Mutating an antibody Fv against ribosome hibernation promoting factor

The target is ribosome hibernation promoting factor from Gammaproteobacteria: MQLALSGHHVDITDSLREYTTTKFNKIKRHFDKVIDVHVILSVEKLEQKAEATIQLNGTRIFAEDTQENMYAAIDTLVDKLDRQVVKHKEKTSSHR

The starting Fv, numbered sequentially along each chain, is: VH: DVQLQESGPSLVKPSQTLSLTCSVTGDSIADDMWSWIRKFPGNRLEYMGFVIIGDVTHYNPSLKSRISITRDTSKNQYYLDLNSVTTEDTATYYCANDNEGYWGQGTLVTVSA VL: DIVLTQSPATLSVTPGNSVSLSCRASQSISTQLHWYQQKSHESPRLLIKYATQLESGIPSRFSGSGSGTDFTLSINSVETEDFGMYFCQQTYTPTFTFGGGTKLEIK

In silico complex, binder last:
Amino acid sequence: MQLALSGHHVDITDSLREYTTTKFNKIKRHFDKVIDVHVILSVEKLEQKAEATIQLNGTRIFAEDTQENMYAAIDTLVDKLDRQVVKHKEKTSSHR
Amino acid sequence: DVQLQESGPSLVKPSQTLSLTCSVTGDSIADDMWSWIRKFPGNRLEYMGFVIIGDVTHYNPSLKSRISITRDTSKNQYYLDLNSVTTEDTATYYCANDNEGYWGQGTLVTVSA
Amino acid sequence: DIVLTQSPATLSVTPGNSVSLSCRASQSISTQLHWYQQKSHESPRLLIKYATQLESGIPSRFSGSGSGTDFTLSINSVETEDFGMYFCQQTYTPTFTFGGGTKLEIK
Repeated sequence: MQLALSGHHVDITDSLREYTTTKFNKIKRHFDKVIDVHVILSVEKLEQKAEATIQLNGTRIFAEDTQENMYAAIDTLVDKLDRQVVKHKEKTSSHR
Repeated sequence: DVQLQESGPSLVKPSQTLSLTCSVTGDSIADDMWSWIRKFPGNRLEYMGFVIIGDVTHYNPSLKSRISITRDTSKNQYYLDLNSVTTEDTATYYCANDNEGYWGQGTLVTVSA
Repeated sequence: DIVLTQSPATLSVTPGNSVSLSCRASQSISTQLHWYQQKSHESPRLLIKYATQLESGIPSRFSGSGSGTDFTLSINSVETEDFGMYFCQQTYTPTFTFGGGTKLEIK
């Protein structure tokens, strides 16, 4: 799994980068066929936004989440994407 | 399947350092989030802190001057050091994987003269 | 720190009856609330993650609800194996915190 992380109007500190990477590794453990992950962290007005696109074999999934702090936004984003990845995994297993 | 096992002394004297090891089997610790949590007499749980990729840590502010969490990925172990203990540090200590919600069995550490 | 207040502290129930356990946060934590069970001499076991999501391998008689500040763990038709301690945990912001627990015991 390759993860690209960028920030819009927010500095990506080492702590924030490593926290994001560690949380997204949960998805790799649940579905090892994830190819690429692109994560964008941004501050919009008074809110902390996390969004990501995951490249799977033959498809892409997307989620976003906005919270009052970035750690919560990242955690919720990862949960949303993990659930979508699991659904994708179940569909591809069923058609085999 | 990931399994966690705490090890270390069951008795520590006041003012000494409490040192515990969490041994992890079933997966590498290198890419995940690993924590220490303790349960006091009376069933109160306290999150002590975590360590993640790059040896980045977060410590509970109530413990920040006394706590250190480190890891050795070559041994697949991570560690707790708690300095200058008092009887208030008597608790059952757990290591845990935060992403999956798995905990070790816990080890009781008594701080007593 | 975010304080989680669990109530009641002790809940006595006859097996077969249903119960609800409360967890209240001192500020909004969105859905970042998880429920653990701990039986005597065992490690905590994750039951519910993100307020409502049943963990794999957990019986369907367990369910979670709530968001923001008020959260509930429900056990439909309590079984004898369900007696023990129940804790809620928030992961909205480090430092993560736990509630004081609810002891579920036989009436």

All structures and effects described here are computational predictions, and none has been confirmed by experiment.

1. Heavy I52L + light Q53Y makes predicted binding much weaker than in the starting design, which remains the current lead. Heavy Ile52 in CDR-H2 rests against target Glu18, Tyr19 and Thr22, while light Gln53 in CDR-L2 hydrogen-bonds to target Asp79 and touches Arg83. The candidate cannot be placed reliably on the target. Leucine branches differently from isoleucine and tyrosine lacks the glutamine amide, so either mutation could be responsible.

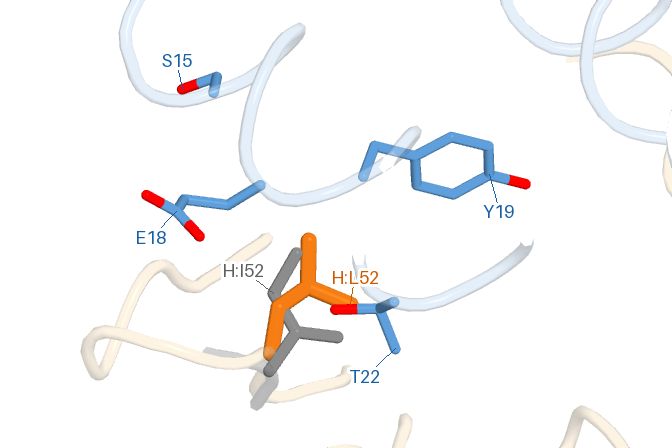
Heavy I52L is shown near target Ser15, Glu18, Tyr19 and Thr22, with the old side chain in gray, the new one in orange and target residues in blue. These views use one predicted model apiece and draw its polar contacts as dashes; the text follows the consensus of the predictions, so the two can differ.

2. With heavy D31T, the predicted effect is strongly negative, and the current lead stands. Heavy Asp31 in CDR-H1 makes a backbone hydrogen bond to target Asn25, whereas the threonine candidate has no dependable binding geometry. Threonine could in principle make the same bond, so the contact alone does not explain the loss. Its branching close to the backbone may disturb the loop.

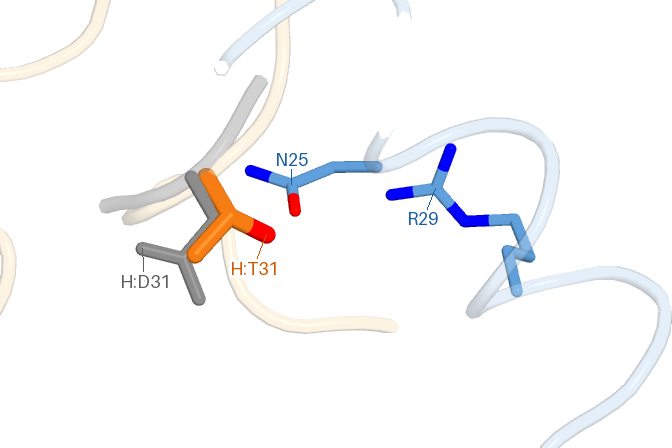
Heavy D31T is shown with target Asn25 and Arg29.

3. Light K49Y underperforms in silico by a wide margin and is dropped. Light Lys49 is a framework residue lying near target Lys26, where two positive charges would be expected to repel. Tyrosine removes that pairing, yet no convincing complex emerges. The contacts do not account for this result, which shows that relieving an apparent repulsion need not improve a design.

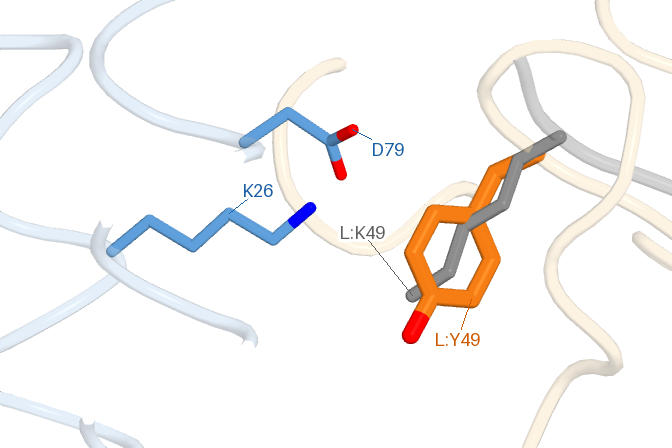
Light K49Y is shown with target Lys26 and Asp79.

4. Predicted binding is far weaker for heavy I52Y + light T91I, so neither mutation is kept. Heavy Ile52 lies against target Glu18, Tyr19 and Thr22, and light Thr91 in CDR-L3 only grazes target Asp75. How the candidate would dock is uncertain. Tyrosine may be too large for the space isoleucine fills, or the new isoleucine may be a poor neighbor for a carboxylate. Both substitutions at heavy position 52 come with a second mutation, so its tolerance remains unresolved.

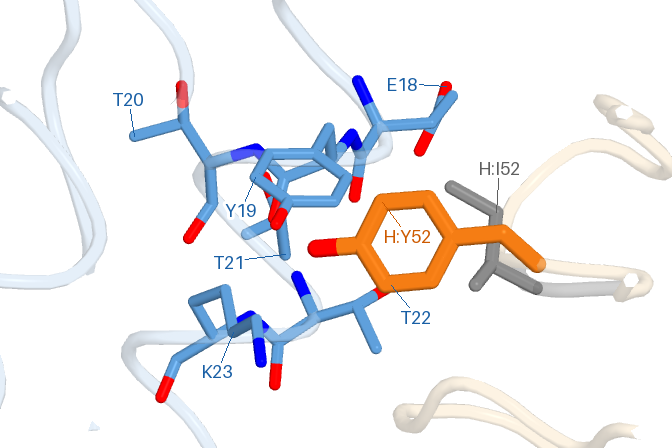
Heavy I52Y, with the candidate laid onto the earlier design's pose, is shown beside target Glu18, Tyr19, Thr22 and Lys23.

5. Light Y50F has a large negative predicted effect, leaving the current lead in place. Light Tyr50 in CDR-L2 leans against target Asp79, but with phenylalanine the complex is no longer modelled with confidence. The two side chains differ only by a hydroxyl. This suggests that the ring alone is insufficient beside an acidic surface, where a hydroxyl can donate a hydrogen bond.

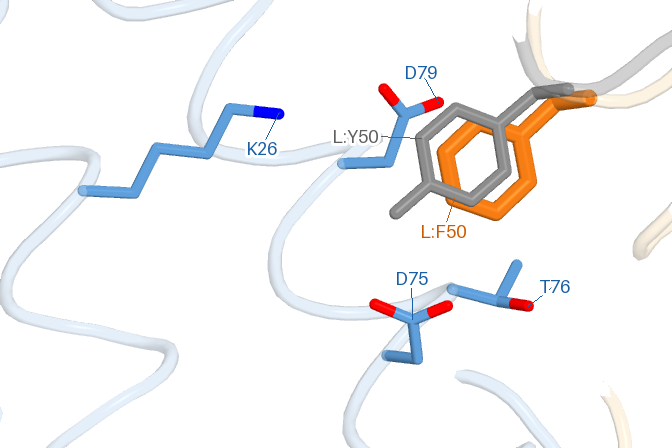
Light Y50F is shown among target Lys26, Asp75, Thr76 and Asp79.

6. Heavy I53L + light Q32N leaves predicted binding about the same and does not replace the current lead. Heavy Ile53 in CDR-H2 touches target Glu18, Thr21 and Thr22, and leucine keeps Glu18 and Thr21 but loses Thr22. In CDR-L1, light Gln32 hydrogen-bonds to target Thr76, while the shorter asparagine bonds to Asp75 as well. A loss on one chain may offset a gain on the other, or both mutations may matter little.

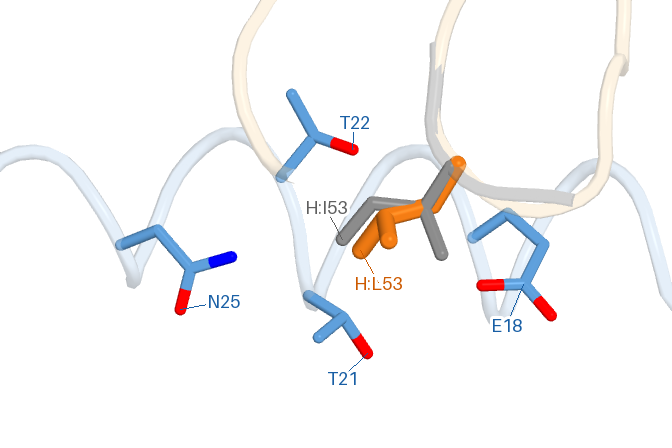
Heavy I53L is shown with target Glu18, Thr21, Thr22 and Asn25.

7. Heavy G54N + light Q32N outperforms the current lead in silico and takes its place. Heavy Gly54 in CDR-H2 has no lasting contact with the target, whereas asparagine lies against target Glu18 and hydrogen-bonds to it. Light Asn32 again bonds to target Asp75 as well as Thr76, and light Tyr92 gains a backbone-to-backbone hydrogen bond with target Ala72. Both new amides are suitable donors for acidic partners. Neither is tested alone, so the credit belongs to the pair.

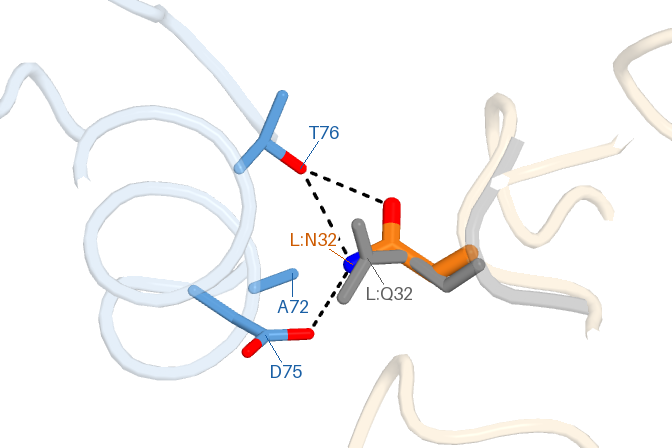
Light Q32N is shown with target Ala72, Asp75 and Thr76.

8. Predicted binding is weaker with light S30Y, which is not retained. Light Ser30 in CDR-L1 hydrogen-bonds to Gln67 on a target strand, and tyrosine merely rests against that residue. Light Asn32, Tyr50 and Thr91 all lose their hydrogen bonds to target Asp75. New contacts appear, from light Asn32 to target Gln67, heavy Asp31 to target Asn25, and a salt bridge from light Lys49 to target Asp79. The bulky ring probably shifts the light chain, and these gains seem not to repay the losses around Asp75.

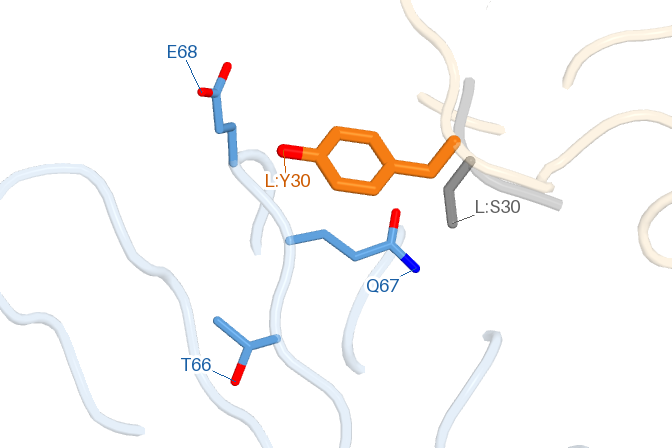
Light S30Y is shown with target Thr66, Gln67 and Glu68.

9. For heavy D32S the predicted effect is negative, and the current lead is unchanged. Heavy Asp32 in CDR-H1 forms a salt bridge with target Arg29, which serine reduces to a hydrogen bond. Heavy Glu100 takes up a salt bridge with that arginine, but heavy Met33 loses contact with target Tyr19 and heavy Asn99 loses its bond to the backbone of target Thr22. The original charge pair may therefore help hold neighboring residues against the helix.

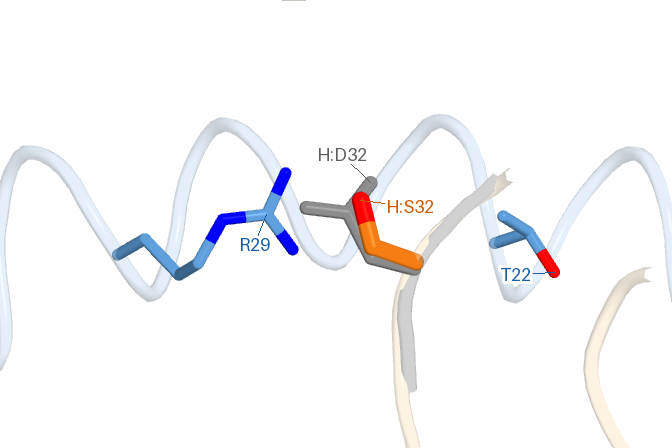
Heavy D32S is shown with target Thr22 and Arg29.

10. Heavy G101K gives stronger predicted binding and joins heavy G54N and light Q32N in the current lead. Neither glycine nor lysine at this CDR-H3 position makes a persistent contact with the target, so direct interactions do not explain the gain. Replacing a flexible glycine might steady the loop that carries heavy Asn99 and Glu100, but this is conjecture.

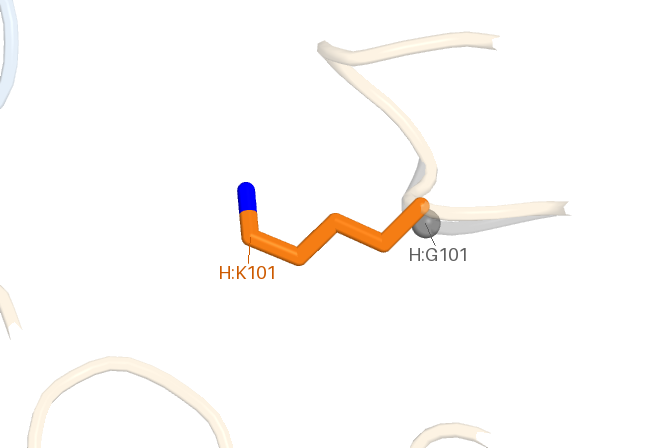
Heavy G101K is shown with no target residue close enough to be drawn.

11. Heavy N54Q + light Y92R greatly underperforms in silico and is set aside. Heavy Asn54 hydrogen-bonds to target Glu18, and light Tyr92 in CDR-L3 covers target Asn69 and Ala72. The candidate yields no trustworthy arrangement of the complex. Glutamine moves the amide farther from the backbone, while arginine replaces a flat ring with a flexible, charged chain. Either could spoil the fit.

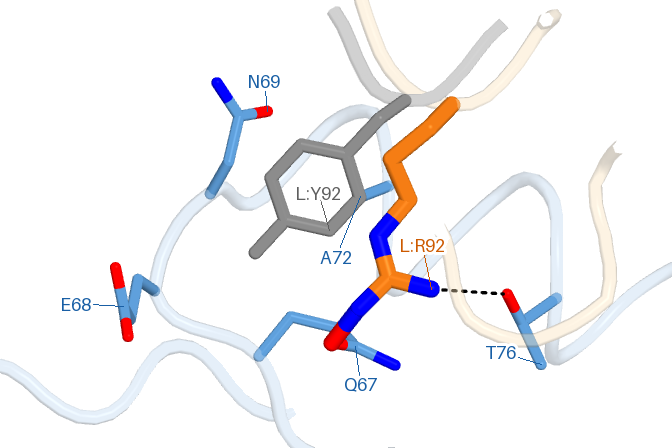
Light Y92R is shown with target Gln67, Glu68, Asn69, Ala72 and Thr76.

12. Light Y50K makes predicted binding much weaker, so tyrosine stays. In the current lead, light Tyr50 lies across target Asp75 and Asp79 and hydrogen-bonds to Asp75. Lysine exchanges these contacts for a salt bridge with Asp79. Light Phe96 gains contact with target Tyr19, but heavy Asn99 leaves target Lys26, and hydrogen bonds from heavy Glu100 to target His30 and light Ser30 to target Gln67 disappear. Together with Y50F, this suggests that the site needs both ring and hydroxyl, and that a complementary charge is no substitute.

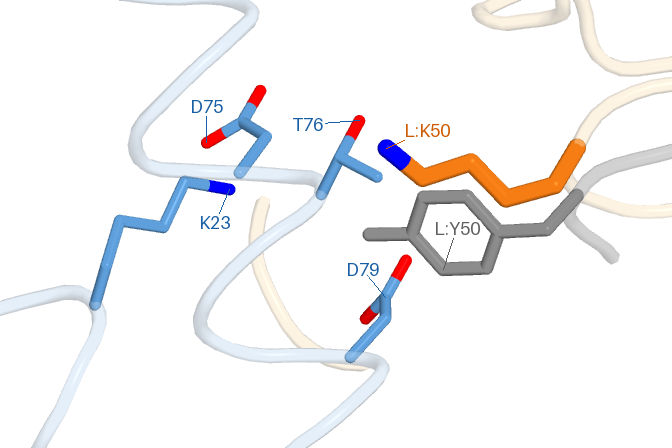
Light Y50K is shown with target Lys23, Asp75, Thr76 and Asp79.

13. The predicted effect of light Y92D + light T93R is sharply negative, and both are discarded. These adjacent CDR-L3 residues meet the same target loop, with light Tyr92 against target Asn69 and Ala72 and light Thr93 hydrogen-bonded to Asn69. The candidate has no well-defined binding mode. Charged side chains may suit these neutral partners poorly, although the two mutations cannot be judged separately.

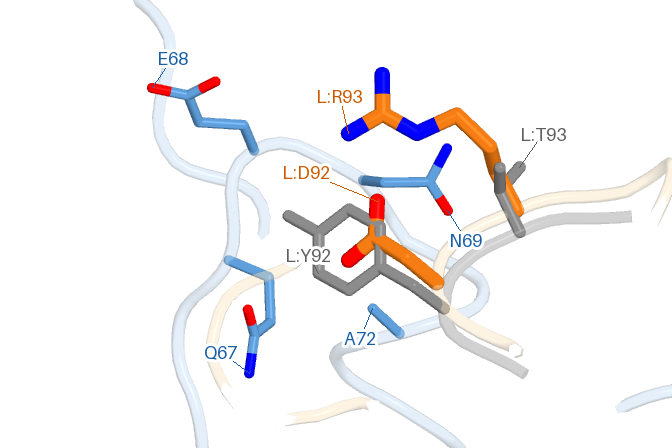
Light Y92D + light T93R is shown with target Gln67, Glu68, Asn69 and Ala72.

14. Heavy D31A + light Y50K underperforms badly in silico and is not carried forward. Heavy Ala31 preserves the backbone hydrogen bond to target Asn25 and also rests against that residue. Light Lys50 this time forms its salt bridge with target Asp75, while light Asn32 loses its bonds to target Asp75 and Thr76. As before, heavy Asn99 leaves target Lys26 and light Phe96 meets target Tyr19. Y50K alone produces a large predicted loss, so it could explain this one, and the effect of D31A stays unknown.

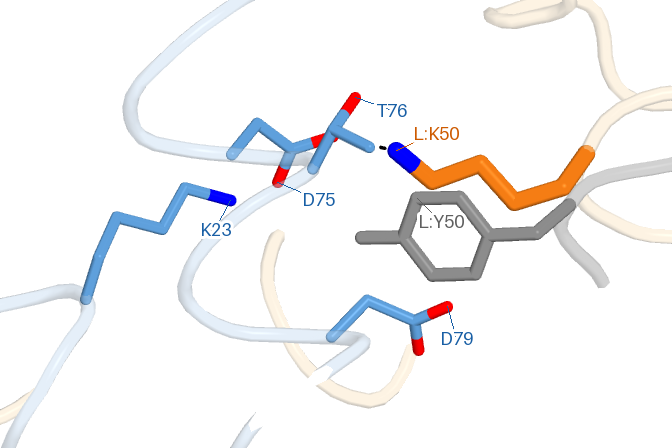
Light Y50K is shown in this candidate with target Lys23, Asp75, Thr76 and Asp79.

15. With light Y92N, predicted binding is far weaker, and the current lead holds. Asparagine still touches target Ala72 and makes a backbone-to-backbone hydrogen bond with it, but the tyrosine's contact with target Asn69 is gone. The backbone bond is apparently not enough, and the broad surface of the ring is probably what this site favors.

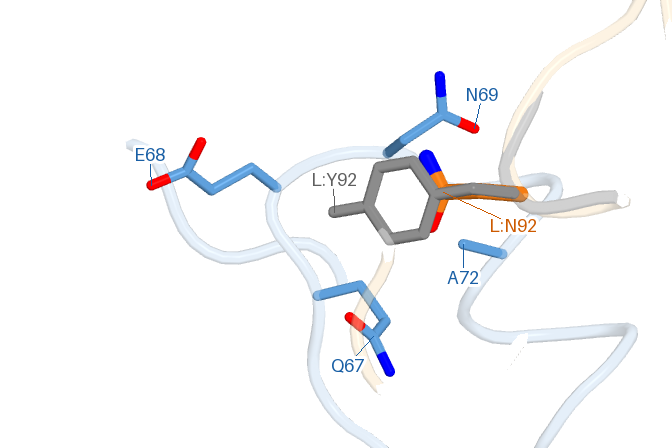
Light Y92N is shown with target Gln67, Glu68, Asn69 and Ala72.

16. Heavy I53D + light S30L has a strongly negative predicted effect and is rejected. In the current lead, heavy Ile53 sits against target Thr21 and Thr22, and light Ser30 hydrogen-bonds to target Gln67. No reliable placement is found for the candidate. Aspartate puts a negative charge near target Glu18, at a position where leucine seemed tolerable. At light position 30, leucine resembles the earlier tyrosine in being bulkier than serine. Either mutation may contribute.

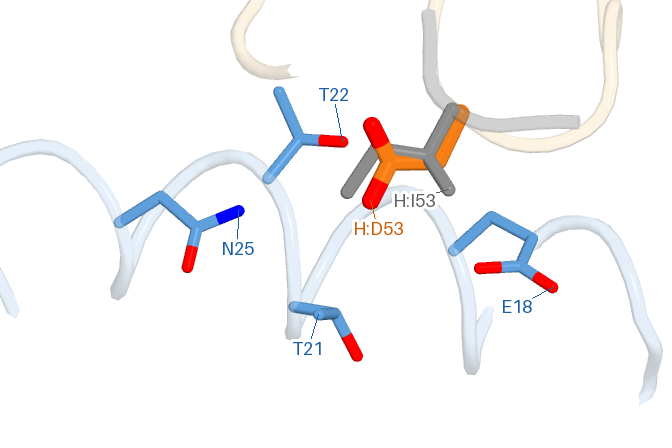
Heavy I53D, with the candidate laid onto the earlier design's pose, is shown beside target Glu18, Thr21, Thr22 and Asn25.

17. Light Y92Q weakens predicted binding greatly, so the current lead keeps its tyrosine. The ring of light Tyr92 spans target Asn69 and Ala72, whereas the glutamine candidate does not settle into a credible complex. A longer amide thus fails to rescue what asparagine loses, which supports the inference that the shape and area of the ring matter more than polarity alone.

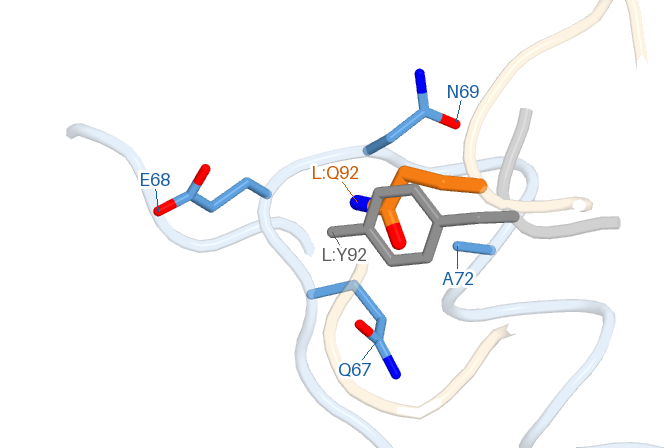
Light Y92Q is shown with target Gln67, Glu68, Asn69 and Ala72.

18. Heavy M33F outperforms the current lead in silico and succeeds it. Heavy Met33 in CDR-H1 touches only target Tyr19, while phenylalanine keeps that contact and extends to target Thr22 and Lys23. Heavy Asn99 gives up its hydrogen bond to Lys23. The rigid ring probably covers the aromatic and aliphatic surfaces of this helix well enough to outweigh the lost bond.

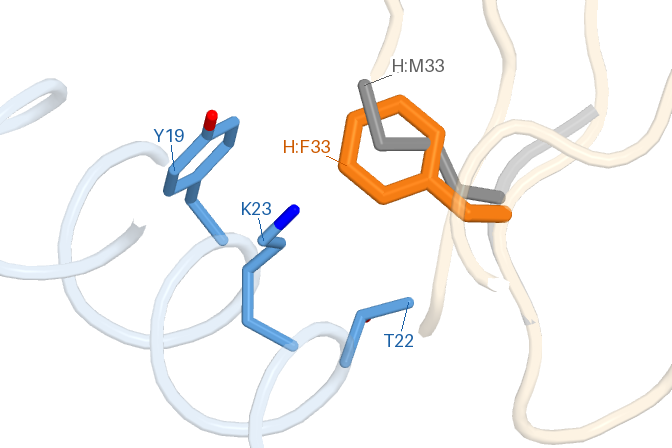
Heavy M33F is shown with target Tyr19, Thr22 and Lys23.

The best design overall carries heavy M33F + heavy G54N + heavy G101K + light Q32N. Its interface is modelled with confidence, and its predicted binding is much stronger than that of the starting design.

Its sequence is: VH: DVQLQESGPSLVKPSQTLSLTCSVTGDSIADDFWSWIRKFPGNRLEYMGFVIINDVTHYNPSLKSRISITRDTSKNQYYLDLNSVTTEDTATYYCANDNEKYWGQGTLVTVSA VL: DIVLTQSPATLSVTPGNSVSLSCRASQSISTNLHWYQQKSHESPRLLIKYATQLESGIPSRFSGSGSGTDFTLSINSVETEDFGMYFCQQTYTPTFTFGGGTKLEIK

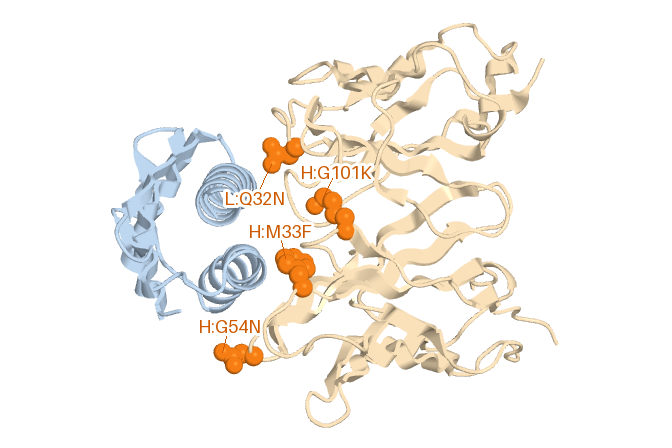
The whole final complex is shown with the target in pale blue, the binder in pale orange and side chains that differ from the start as orange spheres.

Along the target helix from Ser15 to His30, the predictions favor a nonpolar heavy-chain surface bordered by polar groups. Heavy Phe33, Phe50 and Ile52 gather around target Tyr19, with the aromatic ring at position 33 preferred to methionine, and heavy Ile53 covers target Thr21 and Thr22. At the borders, heavy Asn54 offers an amide to target Glu18, heavy Asp32 supplies a negative charge for target Arg29, and heavy Asn99 and Glu100 hydrogen-bond to the target's Thr22 backbone and His30. Heavy Lys101 is favored over glycine without a steady contact.

Around target Asp75, Thr76 and Asp79, the predictions favor neutral hydrogen-bonding side chains on the light chain: Asn32, Thr91, Gln53 and especially Tyr50, with both its ring and its hydroxyl. Light Tyr92 provides a broad ring over target Asn69 and Ala72, and the small light Ser30 suits target Gln67.

The predictions argue against replacing either of these light-chain tyrosines, adding bulk at light position 30, removing the charge of heavy Asp32, or introducing threonine at heavy position 31 or tyrosine at light position 49. They also warn against accepting a new salt bridge at the cost of the contacts that surround it.